Interviewer: How does the starting minibinder sit on its target, a CYTH domain-containing protein?

The target is: MEKETEKPVILRQKDTFFKSTNGRLKLRELLDADGKFEKAELIFYDRPNVKGPKLSHFVRTELTDSDGIKAALTAALTVVGQVKKVRTLVMLGQTRIHIDEVEGLGDFMELEVCLRDDQSLEDGDKIAKDIMAQLGIASDSLVSGAYMDALLSA

The starting design is: LTRDQALELVLVLAEHNPQYRESPAEGERFARGERPRGQSIVAAAPLPPEDAPVDEAAFRALLRRIRAQ

Backbone model:
């Protein structure tokens, strides 16, 4: 019996970060294999800069044309910088596994446990830690900040 | 784990662990990014360069353990 297999998905992402009063605000442009624009998302997220699995609150909206929004945000806000990466995505149920090749930083693995409304922080933490154990990821190897933070420190 | 080893482990984990493969359709849509807002638990770790020395025995042991589940 052929079952639906989890094929990896390749995402080419260019994230432009804007200075914001709260959390982080970024415009994500998704590019095709030739480097041409496919679509964009405007993303807000807020998470602590701590090591270990951590709660991220997010709001996002998809955009089919980003030129006007990018121009408006660039004119109105300070651009912090840009992160370019090639992300290989594998879905493990409610968990997104990202294997990222980040321009200027190197390679990373990220897991994101997407919480259902009936799940607590503790529920998600257990799921994340179980997957880390299965993959042999030590908790002392986890990073505390975002890729943008690492690029600015470089 | 190198990037290639990490990908291999993750694909094997996805194939051999029913608990990660069996999720409600709603949860799967959320994980695919089909909700405009939500919460997630996030963790990230650096991976060594592709040509770095690796503990092949440890990698193979992880593969064997995952496949036995």
């Amino acid at each position: 019996m052929e079952k639906e297999t989890e094929k990896p998905v390749i995402l080419r992402q260019k994230d432009t970060f804007f200075k914001s009063t709260n959390g982080r605000l970024k415009l994500r442009e998704l590019l095709d294999a030739d480097g041409k624009f496919e679509k964009a998302e405007l993303i807000f997220y807020d998470r602590p800069n701590v090591k270990g699995p951590k709660l991220s609150h997010f709001v996002r909206t998809e955009l089919t044309d980003s030129d006007g929004i990018k121009a408006a945000l660039t004119a109105a806000l300070t651009v912090v910088g840009q992160v370019k990466k090639v992300r290989t995505l594998v879905m493990l149920g409610q968990t997104r596994i990202h294997i990222d090749e980040v321009e200027g930083l190197g390679d990373f693995m990220e897991l994101e446990v997407c919480l259902r409304d009936d799940q607590s922080l503790e529920d998600g933490d257990k799921i994340a830690k179980d997957i880390m154990a299965q993959l042999g990821i030590a908790s002392d190897s986890l990073v505390s900040g975002a890729y943008m933070d690492a690029l600015l420190s470089a | 784990l190198t990037r290639d080893q990490a990908l291999e482990l993750v694909l094997v984990l996805a194939e051999h662990n029913p608990q990660y493969r069996e999720s409600p359709a709603e949860g799967e849509r959320f994980a695919r990014g089909e909700r405009p807002r939500g919460q997630s638990i996030v963790a990230a770790a650096p991976l060594p360069p592709e040509d770095a020395p690796v503990d092949e025995a440890a990698f193979r042991a992880l593969l064997r353990r995952i496949r036995a589940q």

Designer: The binder's strand, Arg37 to Pro46, pairs with target strands, while its first helix covers a hydrophobic patch including target Val90, Ile99 and Leu135. All structures and outcomes here are computed predictions, untested by experiment.

Interviewer: Would mutating binder Arg3 to Lys improve our hit?

Designer: No, it's predicted to be a lateral change. Lysine keeps the contact with target Ile99 and the salt bridge to Glu101 but loses Asp107, suggesting that bridge is dispensable.

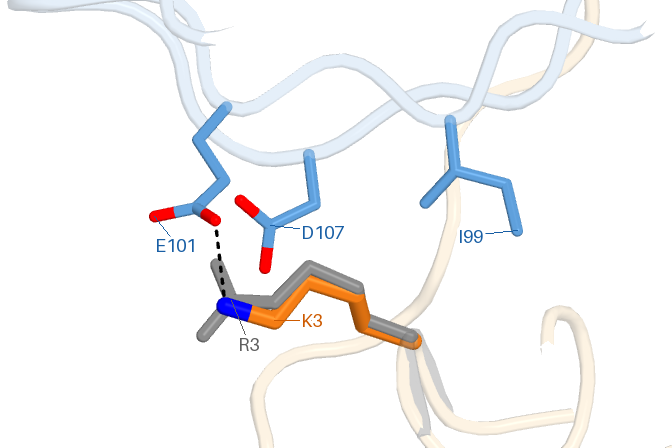
Arg3 to Lys, old side chain gray and new orange, with target Ile99, Glu101 and Asp107 in blue. These views use one predicted model apiece and draw its polar contacts as dashes; some don't hold up in repeat predictions, and the text doesn't count them.

Interviewer: Does Ala44 to Arg weaken or strengthen binding?

Designer: Neither; predicted binding is steady. This strand position gains a salt bridge to target Glu110 and packing against Phe108 and Tyr147, but nearby target Arg47 may offset that through repulsion.

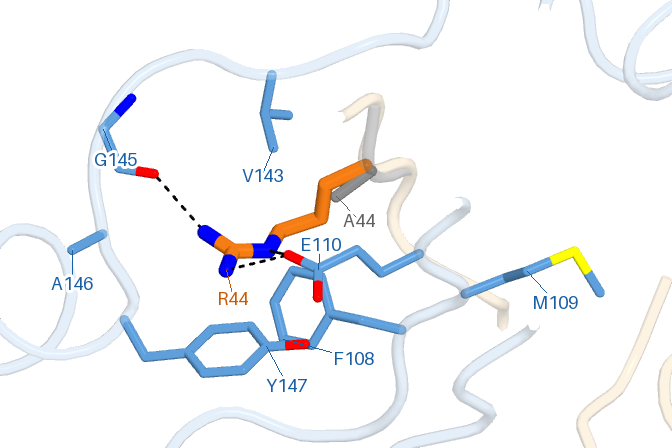
Ala44 to Arg, with target Phe108, Glu110, Val143 and Tyr147.

Interviewer: Does Ala6 to Met weaken or strengthen the association?

Designer: It strengthens it in the prediction, and this variant becomes the parent sequence. From the first helix, alanine only grazes target Ile99 and Met109. Methionine settles against both and reaches Leu135 and Ile137, so its long, flexible side chain probably fills vacant hydrophobic space.

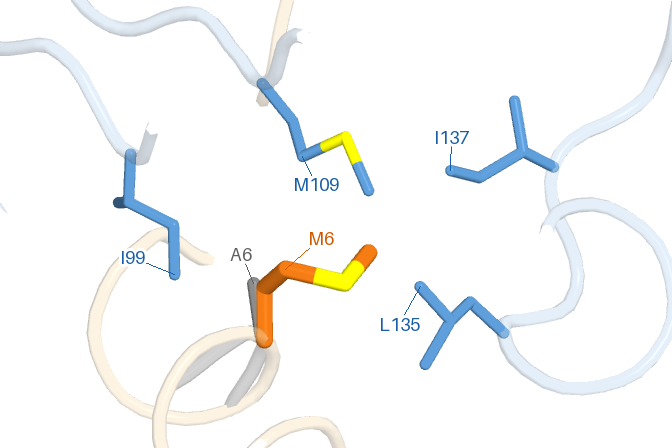
Ala6 to Met, with target Ile99, Met109, Leu135 and Ile137.

Interviewer: How do Asp4 to Ser and Glu22 to Val together affect the bound state?

Designer: The modelled bound state is stabilised, and both mutations carry forward. Neither original residue has a lasting target contact, nor does Ser4, but Val22 rests its side of the loop against target Gly93. Binder Arg35 also gains packing with target Phe58 and Cys114. Added packing or reduced negative charge could be responsible; neither mutation can take the credit alone.

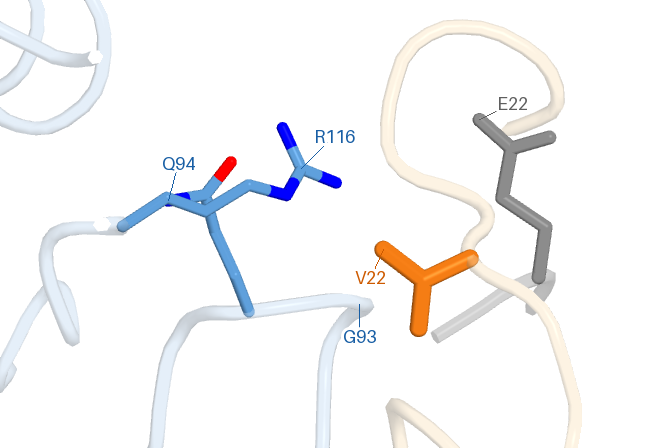
Glu22 to Val, with target Gly93, Gln94 and Arg116.

Interviewer: Does Leu47 to Lys hurt or help binding?

Designer: Neither, as computed. Just past the strand, either residue makes a backbone hydrogen bond to target Asp107 and lies against Phe108 and Met109. Lysine's hydrocarbon stem apparently substitutes for leucine.

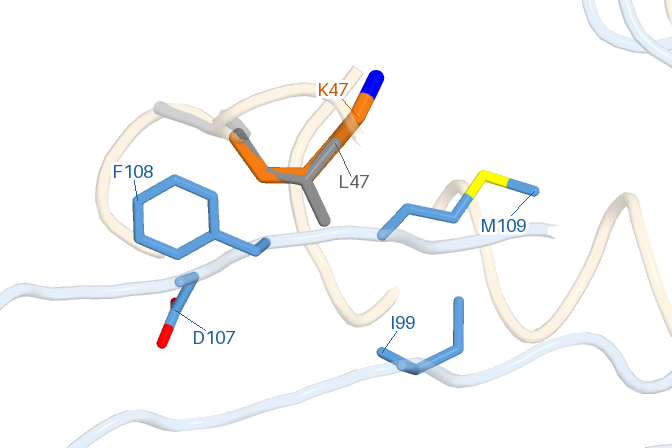
Leu47 to Lys, with target Asp107, Phe108 and Met109.

Interviewer: Would a variant combining Phe30 to Tyr and Ile41 to Glu improve on the parent sequence?

Designer: No, it's a predicted setback. Tyr30 preserves phenylalanine's contacts from the second helix. In the strand, Glu41 gives up isoleucine's packing against target Pro53, Leu55, Leu115 and Leu121, and sits near the negatively charged Asp125. An acid in that hydrophobic pocket is the likelier cause, though this variant doesn't separate the mutations.

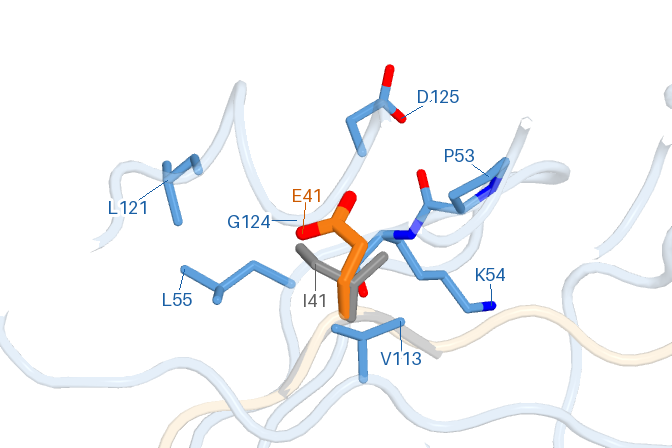
Ile41 to Glu, with target Pro53, Leu55, Leu121 and Asp125.

Interviewer: Does Gln69 to Tyr weaken or strengthen binding?

Designer: It weakens predicted binding, so glutamine stays. At the binder's C-terminus, glutamine hydrogen-bonds to target Gln134, which tyrosine merely brushes. The rigid ring probably cannot place its hydroxyl to replace that bond.

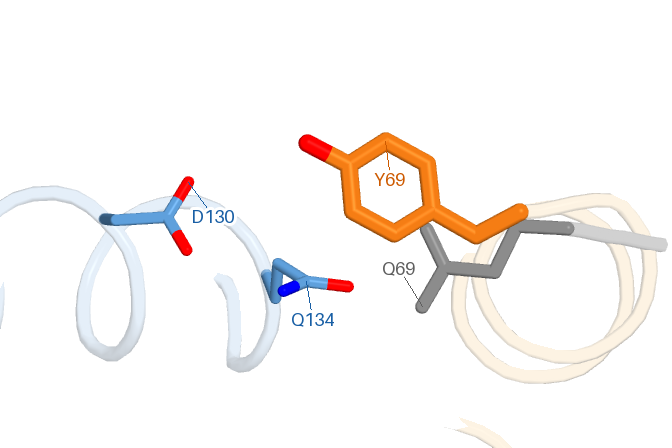
Gln69 to Tyr, with target Asp130 and Gln134.

Interviewer: Does Arg32 to Lys loosen or tighten the association?

Designer: It does neither in the model. Both are positive side chains on the second helix that scarcely meet target Arg96, so there seems little to gain or lose.

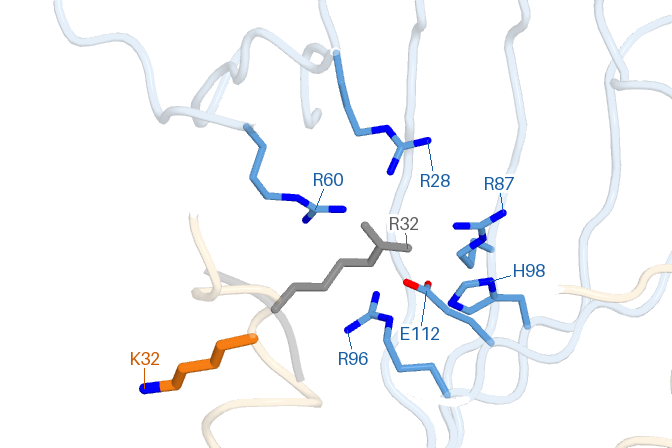
Arg32 to Lys, with target Arg60, Arg96 and Glu112.

Interviewer: How would you characterise the impact of Pro46 to Lys?

Designer: The predicted bound state is unaltered. At the strand's end, lysine stays against target Phe108 and adds hydrogen bonds to the backbones of Asp107 and Ser141. Losses elsewhere, including binder Met6's contact with target Ile137, may cancel those gains.

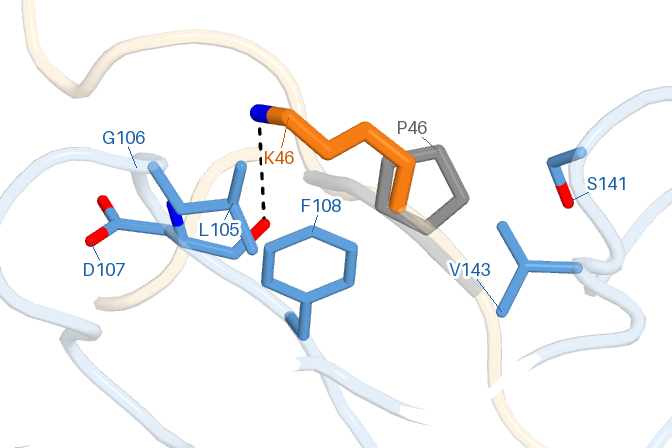
Pro46 to Lys, with target Asp107, Phe108 and Ser141.

Interviewer: Say whether Ala45 to Met hurts or helps binding.

Designer: Neither is predicted. The strand keeps its backbone bond to target Met109, and methionine adds packing against Ile137 and Leu142. The contacts don't explain why that brings no benefit.

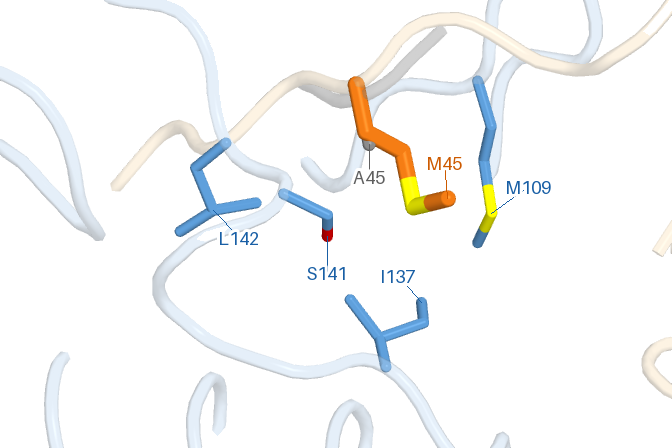
Ala45 to Met, with target Met109, Ile137 and Leu142.

Interviewer: Would swapping the parent sequence for the Ala31 to Glu variant improve our hit?

Designer: No, the model makes it a sideways move. Either residue touches target Met91 from the second helix and hydrogen-bonds to Arg96 through its backbone, so the added charge finds no new partner.

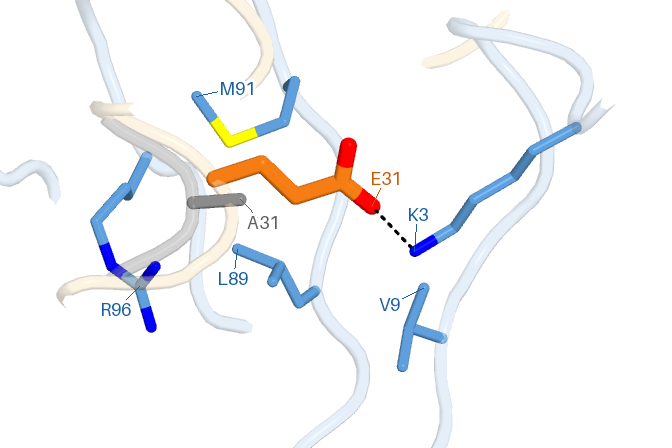
Ala31 to Glu, with target Met91 and Arg96.

Interviewer: Does Ala44 to Leu weaken or strengthen binding?

Designer: Neither; computed binding holds steady. Leucine adds packing against target Phe108, Val143 and Tyr147. Like arginine, it brings no advantage, so repulsion alone can't explain this position. The backbone bond to target Val143, kept throughout, may matter more.

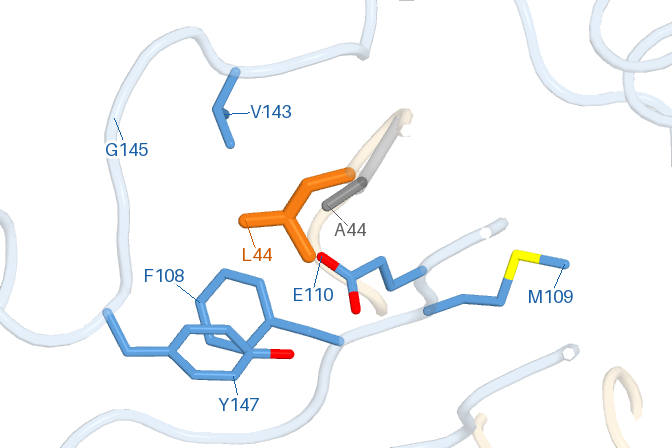
Ala44 to Leu, with target Phe108, Glu110, Val143 and Tyr147.

Interviewer: Does the Phe30 to Arg variant weaken or strengthen the association?

Designer: It's expected to do neither. Packing shifts from target Gln94 and Cys114 to Met91, and arginine hydrogen-bonds to the backbone of target Gly93. Binder Glu26 loses its salt bridge to target Arg116, and the exchanges appear to balance.

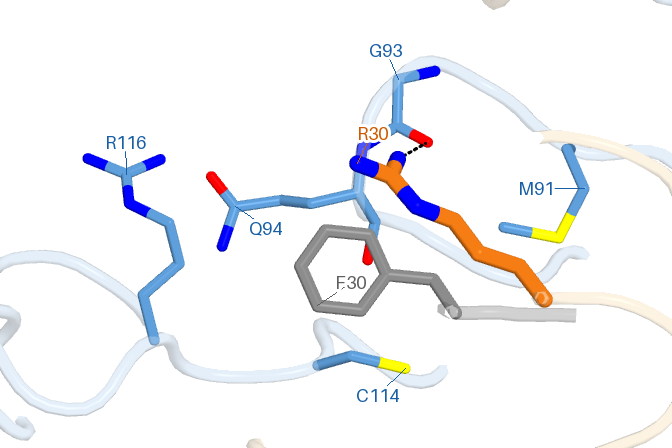
Phe30 to Arg, with target Met91, Gly93, Gln94 and Cys114.

Interviewer: What does Gln39 to Ser do to the bound state?

Designer: It leaves the modelled state as stable as before. The shorter serine loses contact with target Leu55 but retains the backbone bond to Leu115, suggesting that strand pairing is this position's main job.

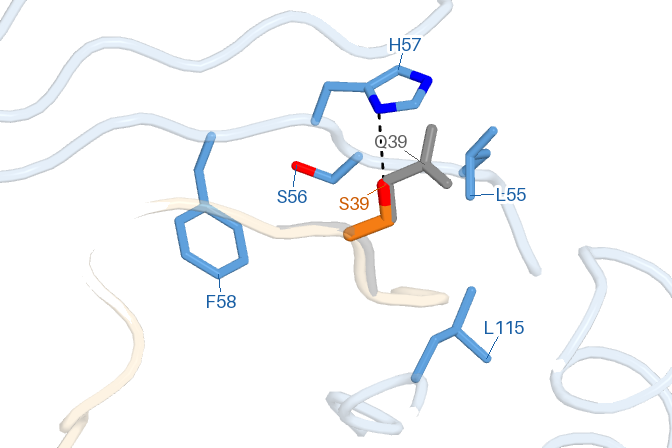
Gln39 to Ser, with target Leu55, His57 and Leu115.

Interviewer: Do Ala31 to Gly and Arg32 to Ser together hurt or help binding?

Designer: Neither, according to the prediction. Gly31 loses the packing against target Met91 but keeps its backbone bond to Arg96, while Ser32 is as peripheral as arginine. The original side chains seem to contribute little.

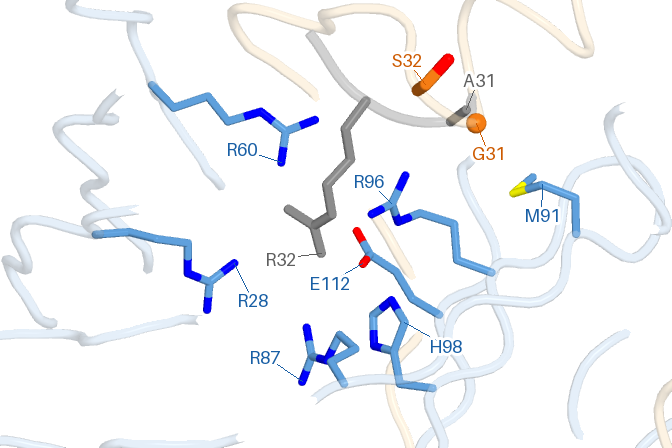
Ala31 to Gly and Arg32 to Ser, with target Met91 and Arg96.

Interviewer: Would Gln5 to Met improve our hit?

Designer: Yes, it's a predicted improvement, and it joins the parent sequence. Neither residue makes a persistent target contact, so the interface doesn't explain it. Methionine might help stabilise the binder's first helix, but that is conjecture.

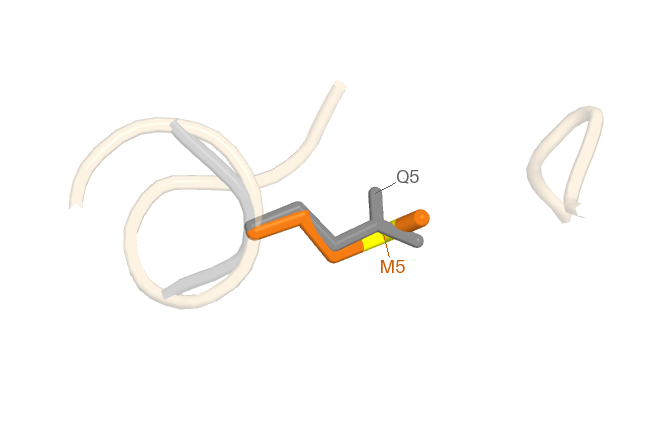
Gln5 to Met, with no target residue near enough to show.

Interviewer: Does Ile41 to Asp weaken or strengthen binding?

Designer: It weakens modelled binding, so isoleucine stays. Aspartate keeps the backbone bond to target Val113 and adds hydrogen bonds, but loses packing against Leu55 and Leu115 and brings its charge near Asp125. As with glutamate, burying an acid beside another acid is probably costly, and here the mutation stands alone.

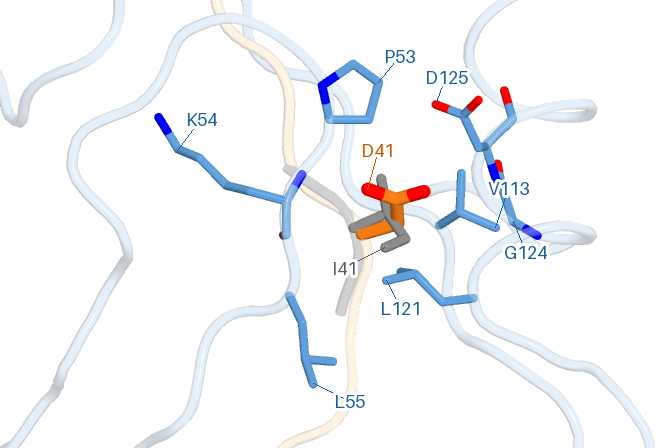
Ile41 to Asp, with target Leu55, Val113, Leu121 and Asp125.

Interviewer: Which design ranks best overall?

Designer: The one combining Asp4 to Ser, Gln5 to Met, Ala6 to Met and Glu22 to Val. It is predicted to be far better than the start, with a confidently modelled interface.

Its sequence is: LTRSMMLELVLVLAEHNPQYRVSPAEGERFARGERPRGQSIVAAAPLPPEDAPVDEAAFRALLRRIRAQ

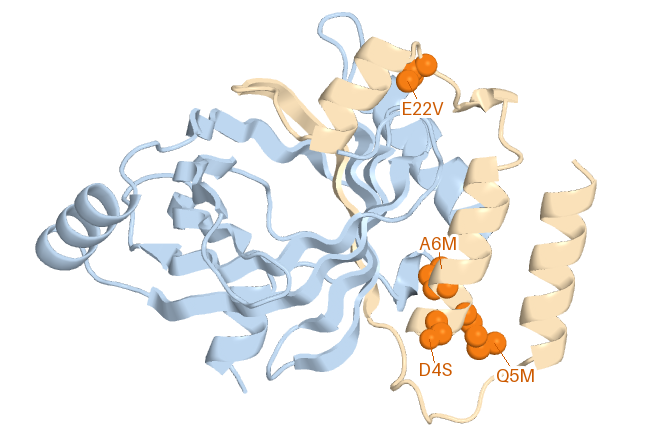
The final complex, target pale blue and binder pale orange, with side chains that differ from the start as orange spheres.

Interviewer: What does this target want from a binder?

Designer: The predictions favor a strand paired through its backbone, with hydrophobic Ile41 seated among target Pro53, Leu55, Leu115 and Leu121. They also favor a nonpolar face on the first helix, where binder Met6 reaches target Ile99, Met109, Leu135 and Ile137, with binder Leu7 and Val10 alongside. Position 69 does better with a hydrogen-bonding glutamine. Met5 and the pairing of Ser4 with Val22 are preferred too, for less certain reasons.

Binder positions 3, 30 to 32, 39 and 44 to 47 tolerate substitutions, but extra bulk at 44 or 45 earns no predicted gain. The changes to avoid, on these predictions, are an acid at 41 and tyrosine at 69.